User: How does a nanobody grip a helical surface where greasy side chains lie among charges of both signs? My target is a bacterial MerR family transcriptional regulator.

Target: MSVIVKKLYYSISEVCEMTQLKQYVLRYWENEFDILQPSKNRSGNRIYTKEDIENILVIKRLLYDEKYTIEGAKKVLSEEESHATIQTETDTIQLFREIKSDIMSIIKDLK

Starting nanobody: QVQLQESGGGLVQAGGSLRLSCAASGSTRFIYRMGWYRQAPGKQRELVAVIRGIFIEYADSVKGRFTISRDNAKNTVYLQMDSLRPEDTAVYYCNAKDFPRSRIDYWGQGTQVTVSS

This is the structural model for those sequences.
Amino acid sequence: MSVIVKKLYYSISEVCEMTQLKQYVLRYWENEFDILQPSKNRSGNRIYTKEDIENILVIKRLLYDEKYTIEGAKKVLSEEESHATIQTETDTIQLFREIKSDIMSIIKDLK
Amino acid sequence: QVQLQESGGGLVQAGGSLRLSCAASGSTRFIYRMGWYRQAPGKQRELVAVIRGIFIEYADSVKGRFTISRDNAKNTVYLQMDSLRPEDTAVYYCNAKDFPRSRIDYWGQGTQVTVSS
């Protein structure tokens, strides 16, 4: 008899085994990288989601494979967030234009 | 920024096998998720299989029959489809996401898979 259980959370020990990293490295990266902010359980122990692990692997690739310094990796990650922000700002600007047009139409009707 | 090209589709008899490939080109530096979706006529697109970094996930309907793999050096993902059934008939789309927090999805044009009885 077996039960299929979908695993949602990983301990720091499990993450270190999966990513081939030391615990002190992960703790240090949490202080350096905004994208790595794992939750803590009620006992105060870190719990990692699959998304947290994916973020760790991105950081590992930047630092180990592509040889960025920590500051260089932060800059690369910030530039990727800026690209996403630019798209959001474009959508926001279009919304403001629509609101402005609606307001101007109301003002005209009031005369 | 990222272009995806599927290949390997075609017509096959039930019980047969096909291997789909999807090559990513362009700005592939941060592609962390690659996978396959499919869409049958008149139905919604559904997940088939995905690689998320070190995690692999399958739809229940294909577990044990389909195997996804990735060649990181070639930025290519494969779908080995065995024990094919007529209900597997669909257009199969390659999907990729760059950077885990990005909402930008990249899609291929799709490749037709037809499984005859």
């Amino acid at each position: 008899m077996s039960v299929i259980v979908k695993k949602l959370y990983y301990s720091i020990s499990e993450v270190c085994e999966m990513t081939q990293l030391k615990q002190y490295v992960l703790r240090y990266w949490e202080n350096e990288f905004d994208i790595l902010q794992p939750s803590k359980n009620r006992s105060g122990n870190r719990i990692y989601t699959k998304e947290d692990i994916e973020n760790i692997l991105v950081i590992k690739r930047l630092l180990y494979d592509e040889k960025y310094t920590i500051e260089g990796a932060k800059k690369v990650l910030s530039e990727e967030e800026s690209h996403a922000t630019i798209q959001t700002e474009t959508d926001t600007i279009q919304l403001f234009r629509e609101i402005k047009s609606d307001i101007m139409s109301i003002i005209k009707d009031l005369k | 920024q990222v272009q995806l090209q599927e290949s390997g589709g075609g017509l096959v008899q039930a019980g047969g096998s096909l291997r789909l490939s999807c090559a990513a080109s362009g700005s592939t530096r941060f592609i962390y998720r690659m996978g396959w979706y499919r869409q049958a006529p008149g139905k919604q697109r559904e997940l088939v299989a995905v690689i998320r970094g070190i995690f692999i996930e399958y739809a229940d309907s294909v577990k044990g029959r389909f195997t996804i793999s990735r060649d990181n050096a070639k930025n290519t993902v494969y779908l080995q489809m065995d024990s094919l059934r007529p209900e597997d008939t669909a257009v199969y789309y390659c999907n990729a996401k760059d950077f885990p927090r990005s909402r930008i999805d990249y899609w291929g044009q799709g490749t037709q898979v037809t499984v005859s009885s």

Reply: It has to cover hydrophobic residues such as the target's L57 and V58 while accommodating charged neighbours such as E54 and R61. Every structure and binding outcome here is a computer prediction, not a measurement. Numbering is sequential along each chain, not an antibody scheme.

User: Binder F55, in CDR2, packs against target Y10, M18, K50 and I53; P100, in CDR3, against target E54 and V58. Would an F55L, P100N variant beat the starting baseline?

Reply: Probably not; it is predicted to fall short, with no reliable pose. Both mutations remove rings that may support packing.

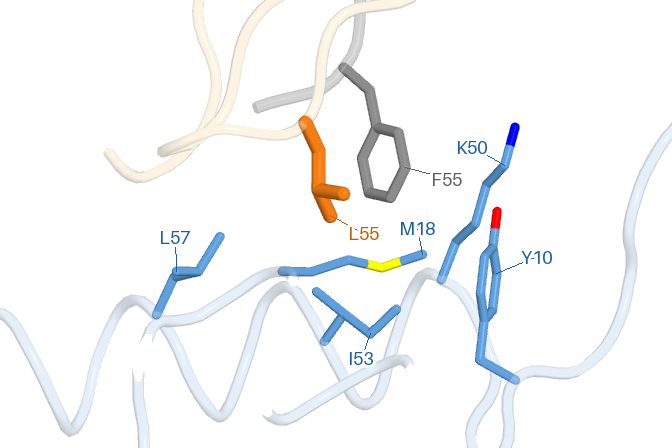
F55L beside target Y10, M18, K50 and I53, with the old side chain gray, the new orange and target residues blue. Each close-up shows one of several predicted models, with close polar atoms joined by dashes; the discussion ignores those that don't recur across predictions.

User: Binder R52, in CDR2, forms a salt bridge with target E54. Does R52I with F55L help, hurt or do neither?

Reply: It hurts predicted binding, and the docking becomes uncertain. Isoleucine cannot pair with glutamate, though F55L may also contribute.

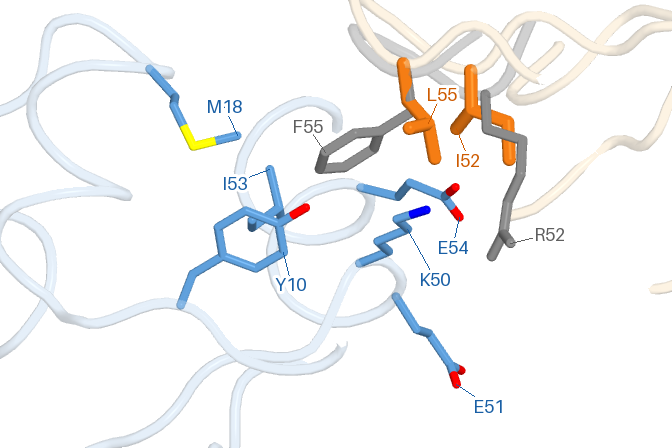
R52I and F55L overlaid on the baseline pose, near target Y10, M18 and E54.

User: Binder Y32, in CDR1, also rests on target E54. Is Y32H with R52E worse than the baseline?

Reply: Yes, predicted worse, without a settled pose. An acid facing that glutamate plausibly repels it, but the mutations aren't separated.

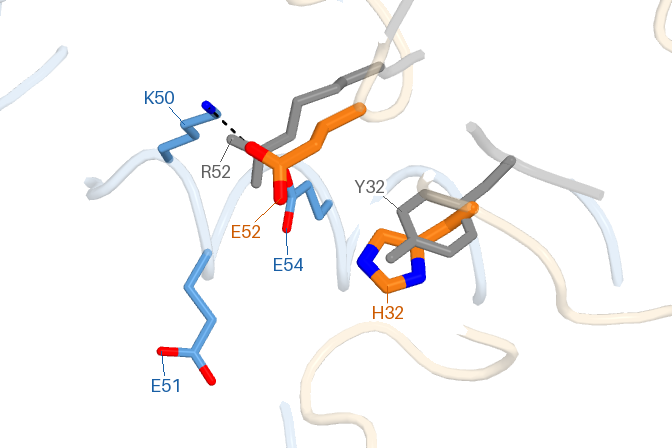
Y32H and R52E with target K50, E51 and E54.

User: Binder R29, in CDR1, hydrogen-bonds to target Y68 and makes a backbone hydrogen bond with R61. Would R29I bind better?

Reply: Probably not; it is expected to trail, and no dependable complex emerges. A purely hydrophobic side chain may suit this polar spot poorly.

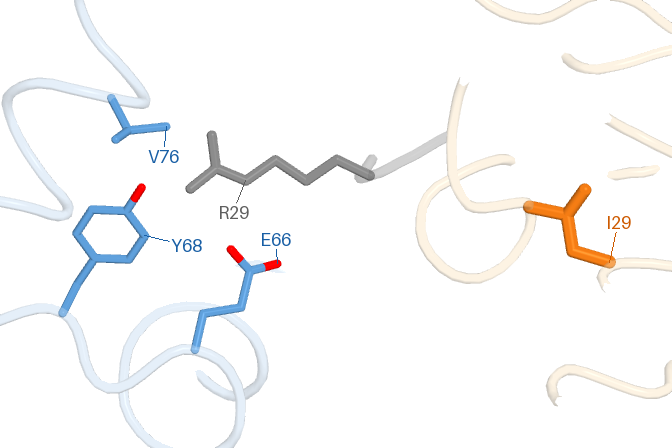
R29I overlaid on the baseline pose, near target E66, Y68 and V76.

User: Binder E57, in CDR2, pairs with target K50, and F99, in CDR3, lies against target V58 and L77. How do you rate E57W with F99Y?

Reply: Harmful in the prediction, leaving the placement unclear. Losing the salt bridge or bringing a hydroxyl to greasy residues could be responsible.

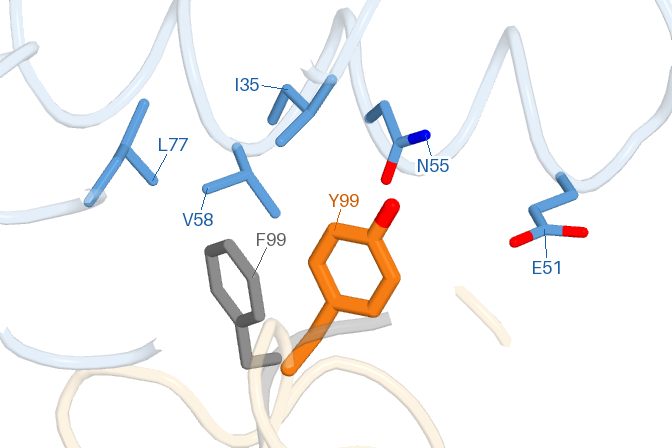
F99Y overlaid on the baseline pose, near target I35, V58 and L77.

User: Binder R101, in CDR3, touches target I35. Is R101A worse?

Reply: No, they're predicted to be comparable. Alanine makes no lasting contact, the pose shifts, and binder P100 leaves target V58. The arginine seems dispensable here, but the baseline stays.

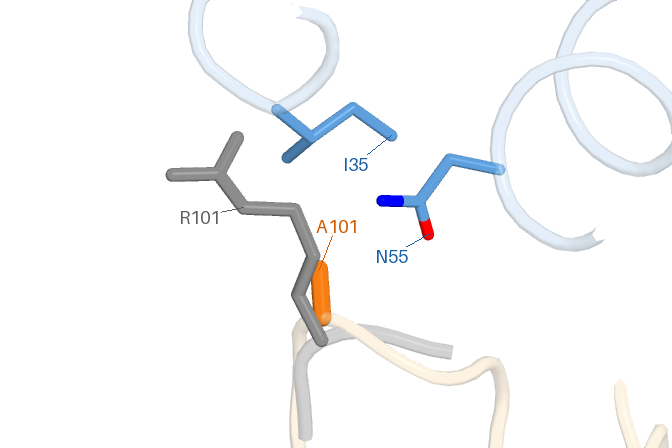
R101A near target I35 and N55, with the old binder overlaid on the new pose.

User: Would Y32L, replacing the ring against target E54, beat the baseline?

Reply: Probably not; they're modelled as even, so it isn't kept. Leucine packs on target E54 and V58. Binder R33 gains target E54 and binder R52 gains target K50, while binder P100 loses target V58. Aliphatic packing apparently substitutes for the ring.

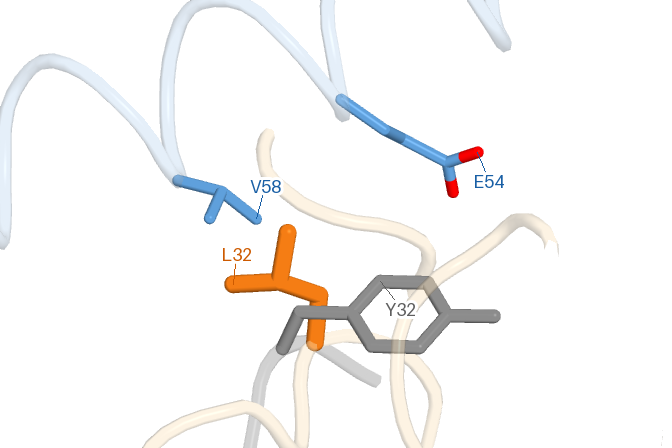
Y32L with target E54 and V58.

User: Rate R29H with F99Y, changing the binder's partners for target Y68 and for V58 and L77.

Reply: They hurt predicted binding and yield no trustworthy pose. Histidine's shorter reach or tyrosine's hydroxyl might be at fault.

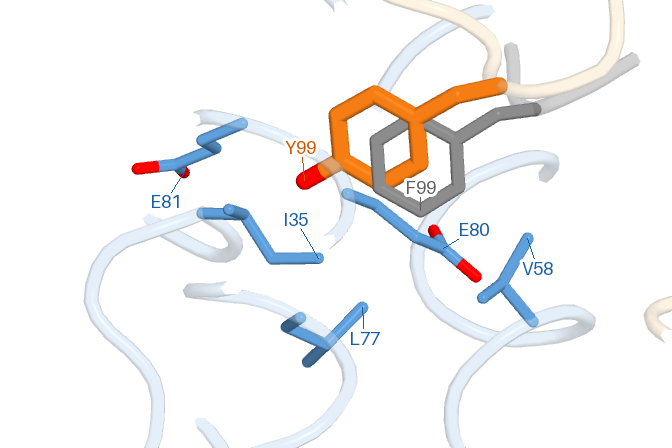
F99Y with target V58, L77 and E80.

User: Binder F30, in CDR1, covers target L62 and V76; I54, in CDR2, covers target M18 and L57. Is F30R with I54T worse?

Reply: Yes, computed to be worse, with the arrangement unresolved. Both put polar groups against hydrophobic surface, probably weakening its burial.

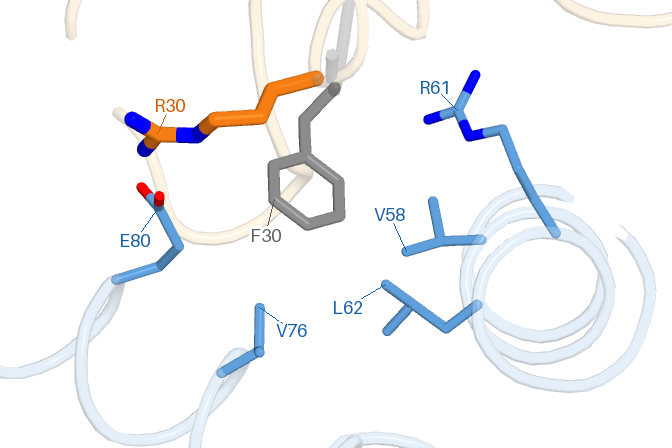
F30R overlaid on the baseline pose, near target R61, L62 and V76.

User: Binder G53, in CDR2, only grazes target L57. Would G53R win alongside R29Y, which replaces the arginine bonded to target Y68?

Reply: Probably not; it is predicted to lose, and finds no convincing fit. The new arginine might repel target R61, though R29Y could also be responsible.

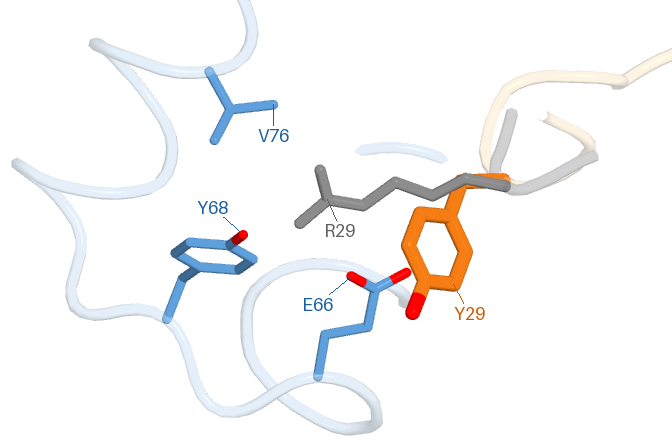
R29Y overlaid on the baseline pose, near target E66, Y68 and V76.

User: F55Y adds a hydroxyl to the ring among target Y10, M18, K50 and I53. Helpful, harmful or neutral?

Reply: Harmful, by prediction, with no clear docking. The hydroxyl may be crowded or buried without a partner.

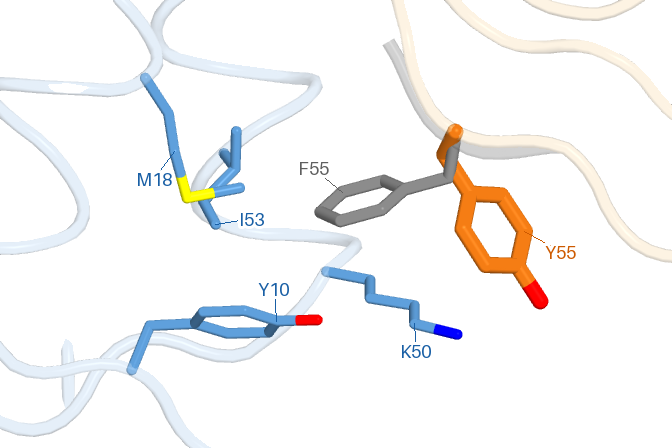
F55Y overlaid on the baseline pose, among target Y10, M18, K50 and I53.

User: Is R52K with F99H worse? The old residues meet target E54, and V58 and L77, respectively.

Reply: Yes, predicted binding is worse and the pose doubtful. Lysine keeps the charge, so I suspect the polar histidine, without proof.

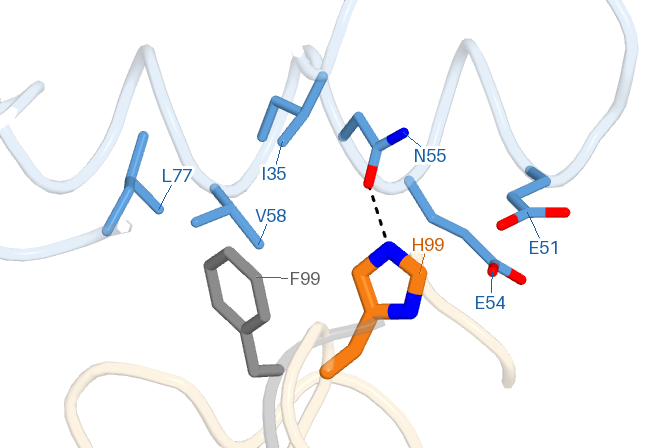
F99H with target I35, V58 and L77.

User: Would R52K with G53E beat the baseline, changing target E54's salt-bridge partner and the glycine skimming target L57?

Reply: Most likely, yes; this predicted improvement becomes the baseline. Binder K52 keeps the bridge, while E53 packs against target L57 and V58 and pairs with R61. Glutamate's carbons and charge plausibly suit that mixed patch, although its effect isn't isolated.

The pose shifts. Binder F30 trades target V76 for R61, binder I31 makes a backbone hydrogen bond with target R61, and binder Y32 hydrogen-bonds to target E54. Binder R29 loses its bonds to target R61 and Y68.

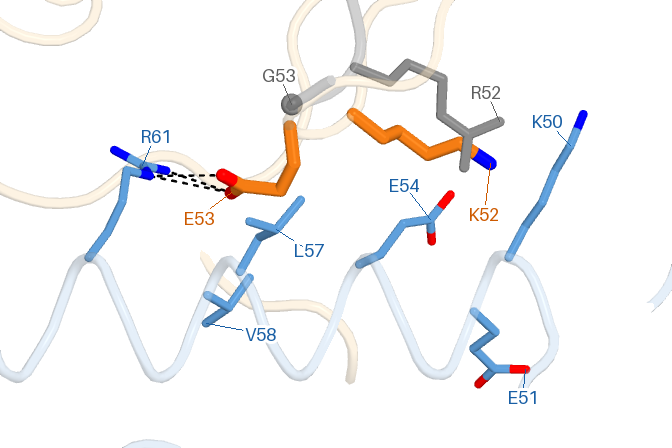
R52K and G53E with target E54, L57, V58 and R61.

User: Binder D98, in CDR3, has no consistent target contact. How does D98Q rate?

Reply: It helps predicted binding and is carried forward. Q98 makes no consistent contact either, but the pose moves, and binder R29 now packs on target Y68 and hydrogen-bonds to the E66 backbone. D98 lay near target E80 in the starting design, so reduced repulsion is possible; direct contacts don't explain the gain.

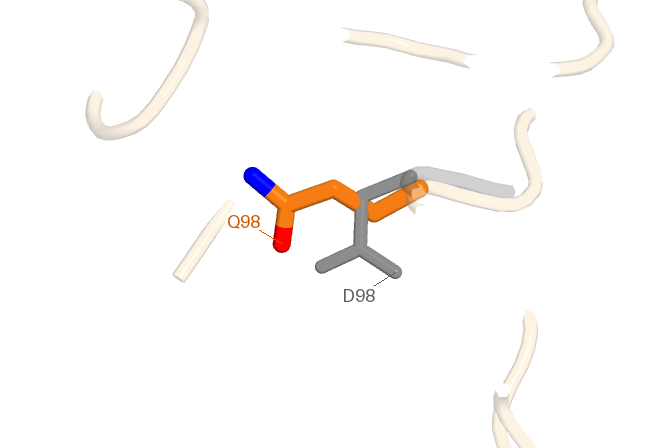
D98Q, with the old binder overlaid on the new pose and no target residue close enough to draw.

User: With binder R29 on target E66 and Y68, and binder K52 bridging to target E54, is R29S with K52R worse?

Reply: No, it's predicted to be better, and becomes the baseline. Binder S29 hydrogen-bonds to target E66, and the restored R52 pairs with target E51. As the pose adjusts, binder F30 gains target E66 and binder F55 loses target I53. A small polar residue may let CDR1 sit closer, but either mutation could supply the gain.

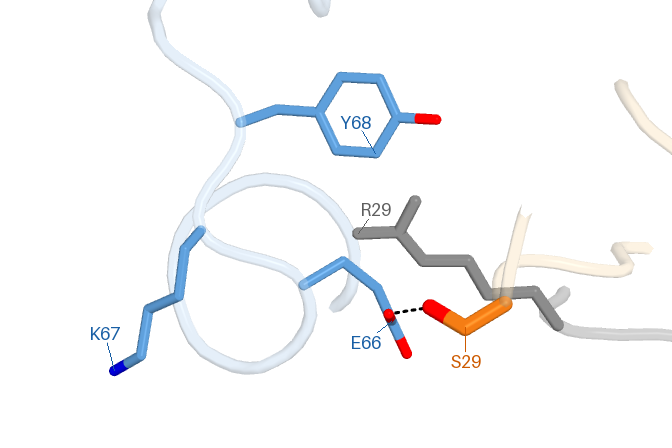
R29S with target E66, K67 and Y68.

User: Binder P100 now packs on target V58 and L77. Would P100I outdo the baseline?

Reply: Probably not; it is predicted to fall far short. Isoleucine only brushes target E80, and the pose shifts. Binder F55 gains contacts with target M18, I53 and E54, but CDR1 loses its hydrogen bonds to target E66 and E54 and its packing on R61. Proline's rigidity probably holds the loop in place.

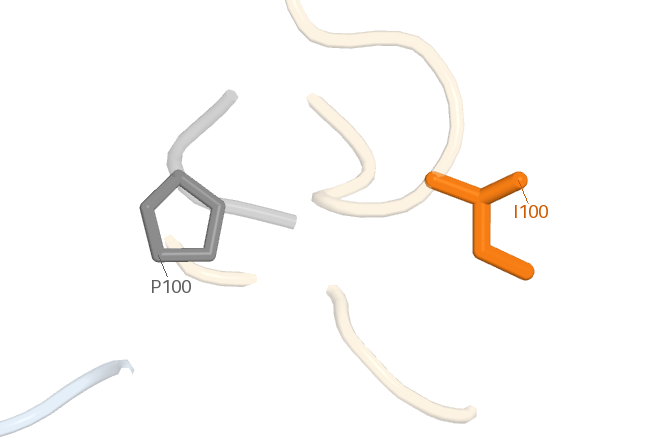
P100I, with the old binder overlaid on the new pose and no target residue within drawing range.

User: Which design is best overall, and what does this target want?

Reply: The one carrying R29S, G53E and D98Q, predicted to bind far better than the start, with a confidently modelled interface.

Final nanobody: QVQLQESGGGLVQAGGSLRLSCAASGSTSFIYRMGWYRQAPGKQRELVAVIREIFIEYADSVKGRFTISRDNAKNTVYLQMDSLRPEDTAVYYCNAKQFPRSRIDYWGQGTQVTVSS

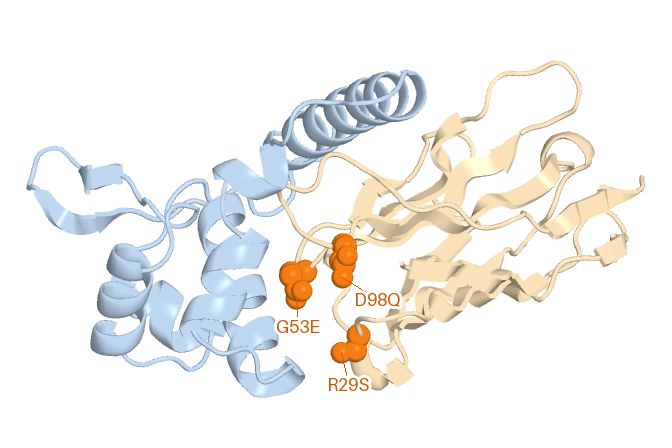
The final complex, target pale blue and binder pale orange, with side chains that differ from the start as orange spheres.

The predictions favor hydrophobic cover bordered by matched charges. On the binder, that means F30 against target R61 and L62, I54 and F55 along target K50 and E54, F99 on target V76, and especially proline at 100 over target V58 and L77. They favor an acid at binder 53 for target R61, a base at 52 for target E51 or E54, serine at 29 for target E66, and neutral glutamine at 98, though several of these were tested only in pairs.

Binder positions 32 and 101 look more forgiving, at least in the starting design. Avoid isoleucine at 29 or 100 and tyrosine at 55, and be wary of polar replacements at 30, 54 and 99, where the evidence comes only from combined mutations.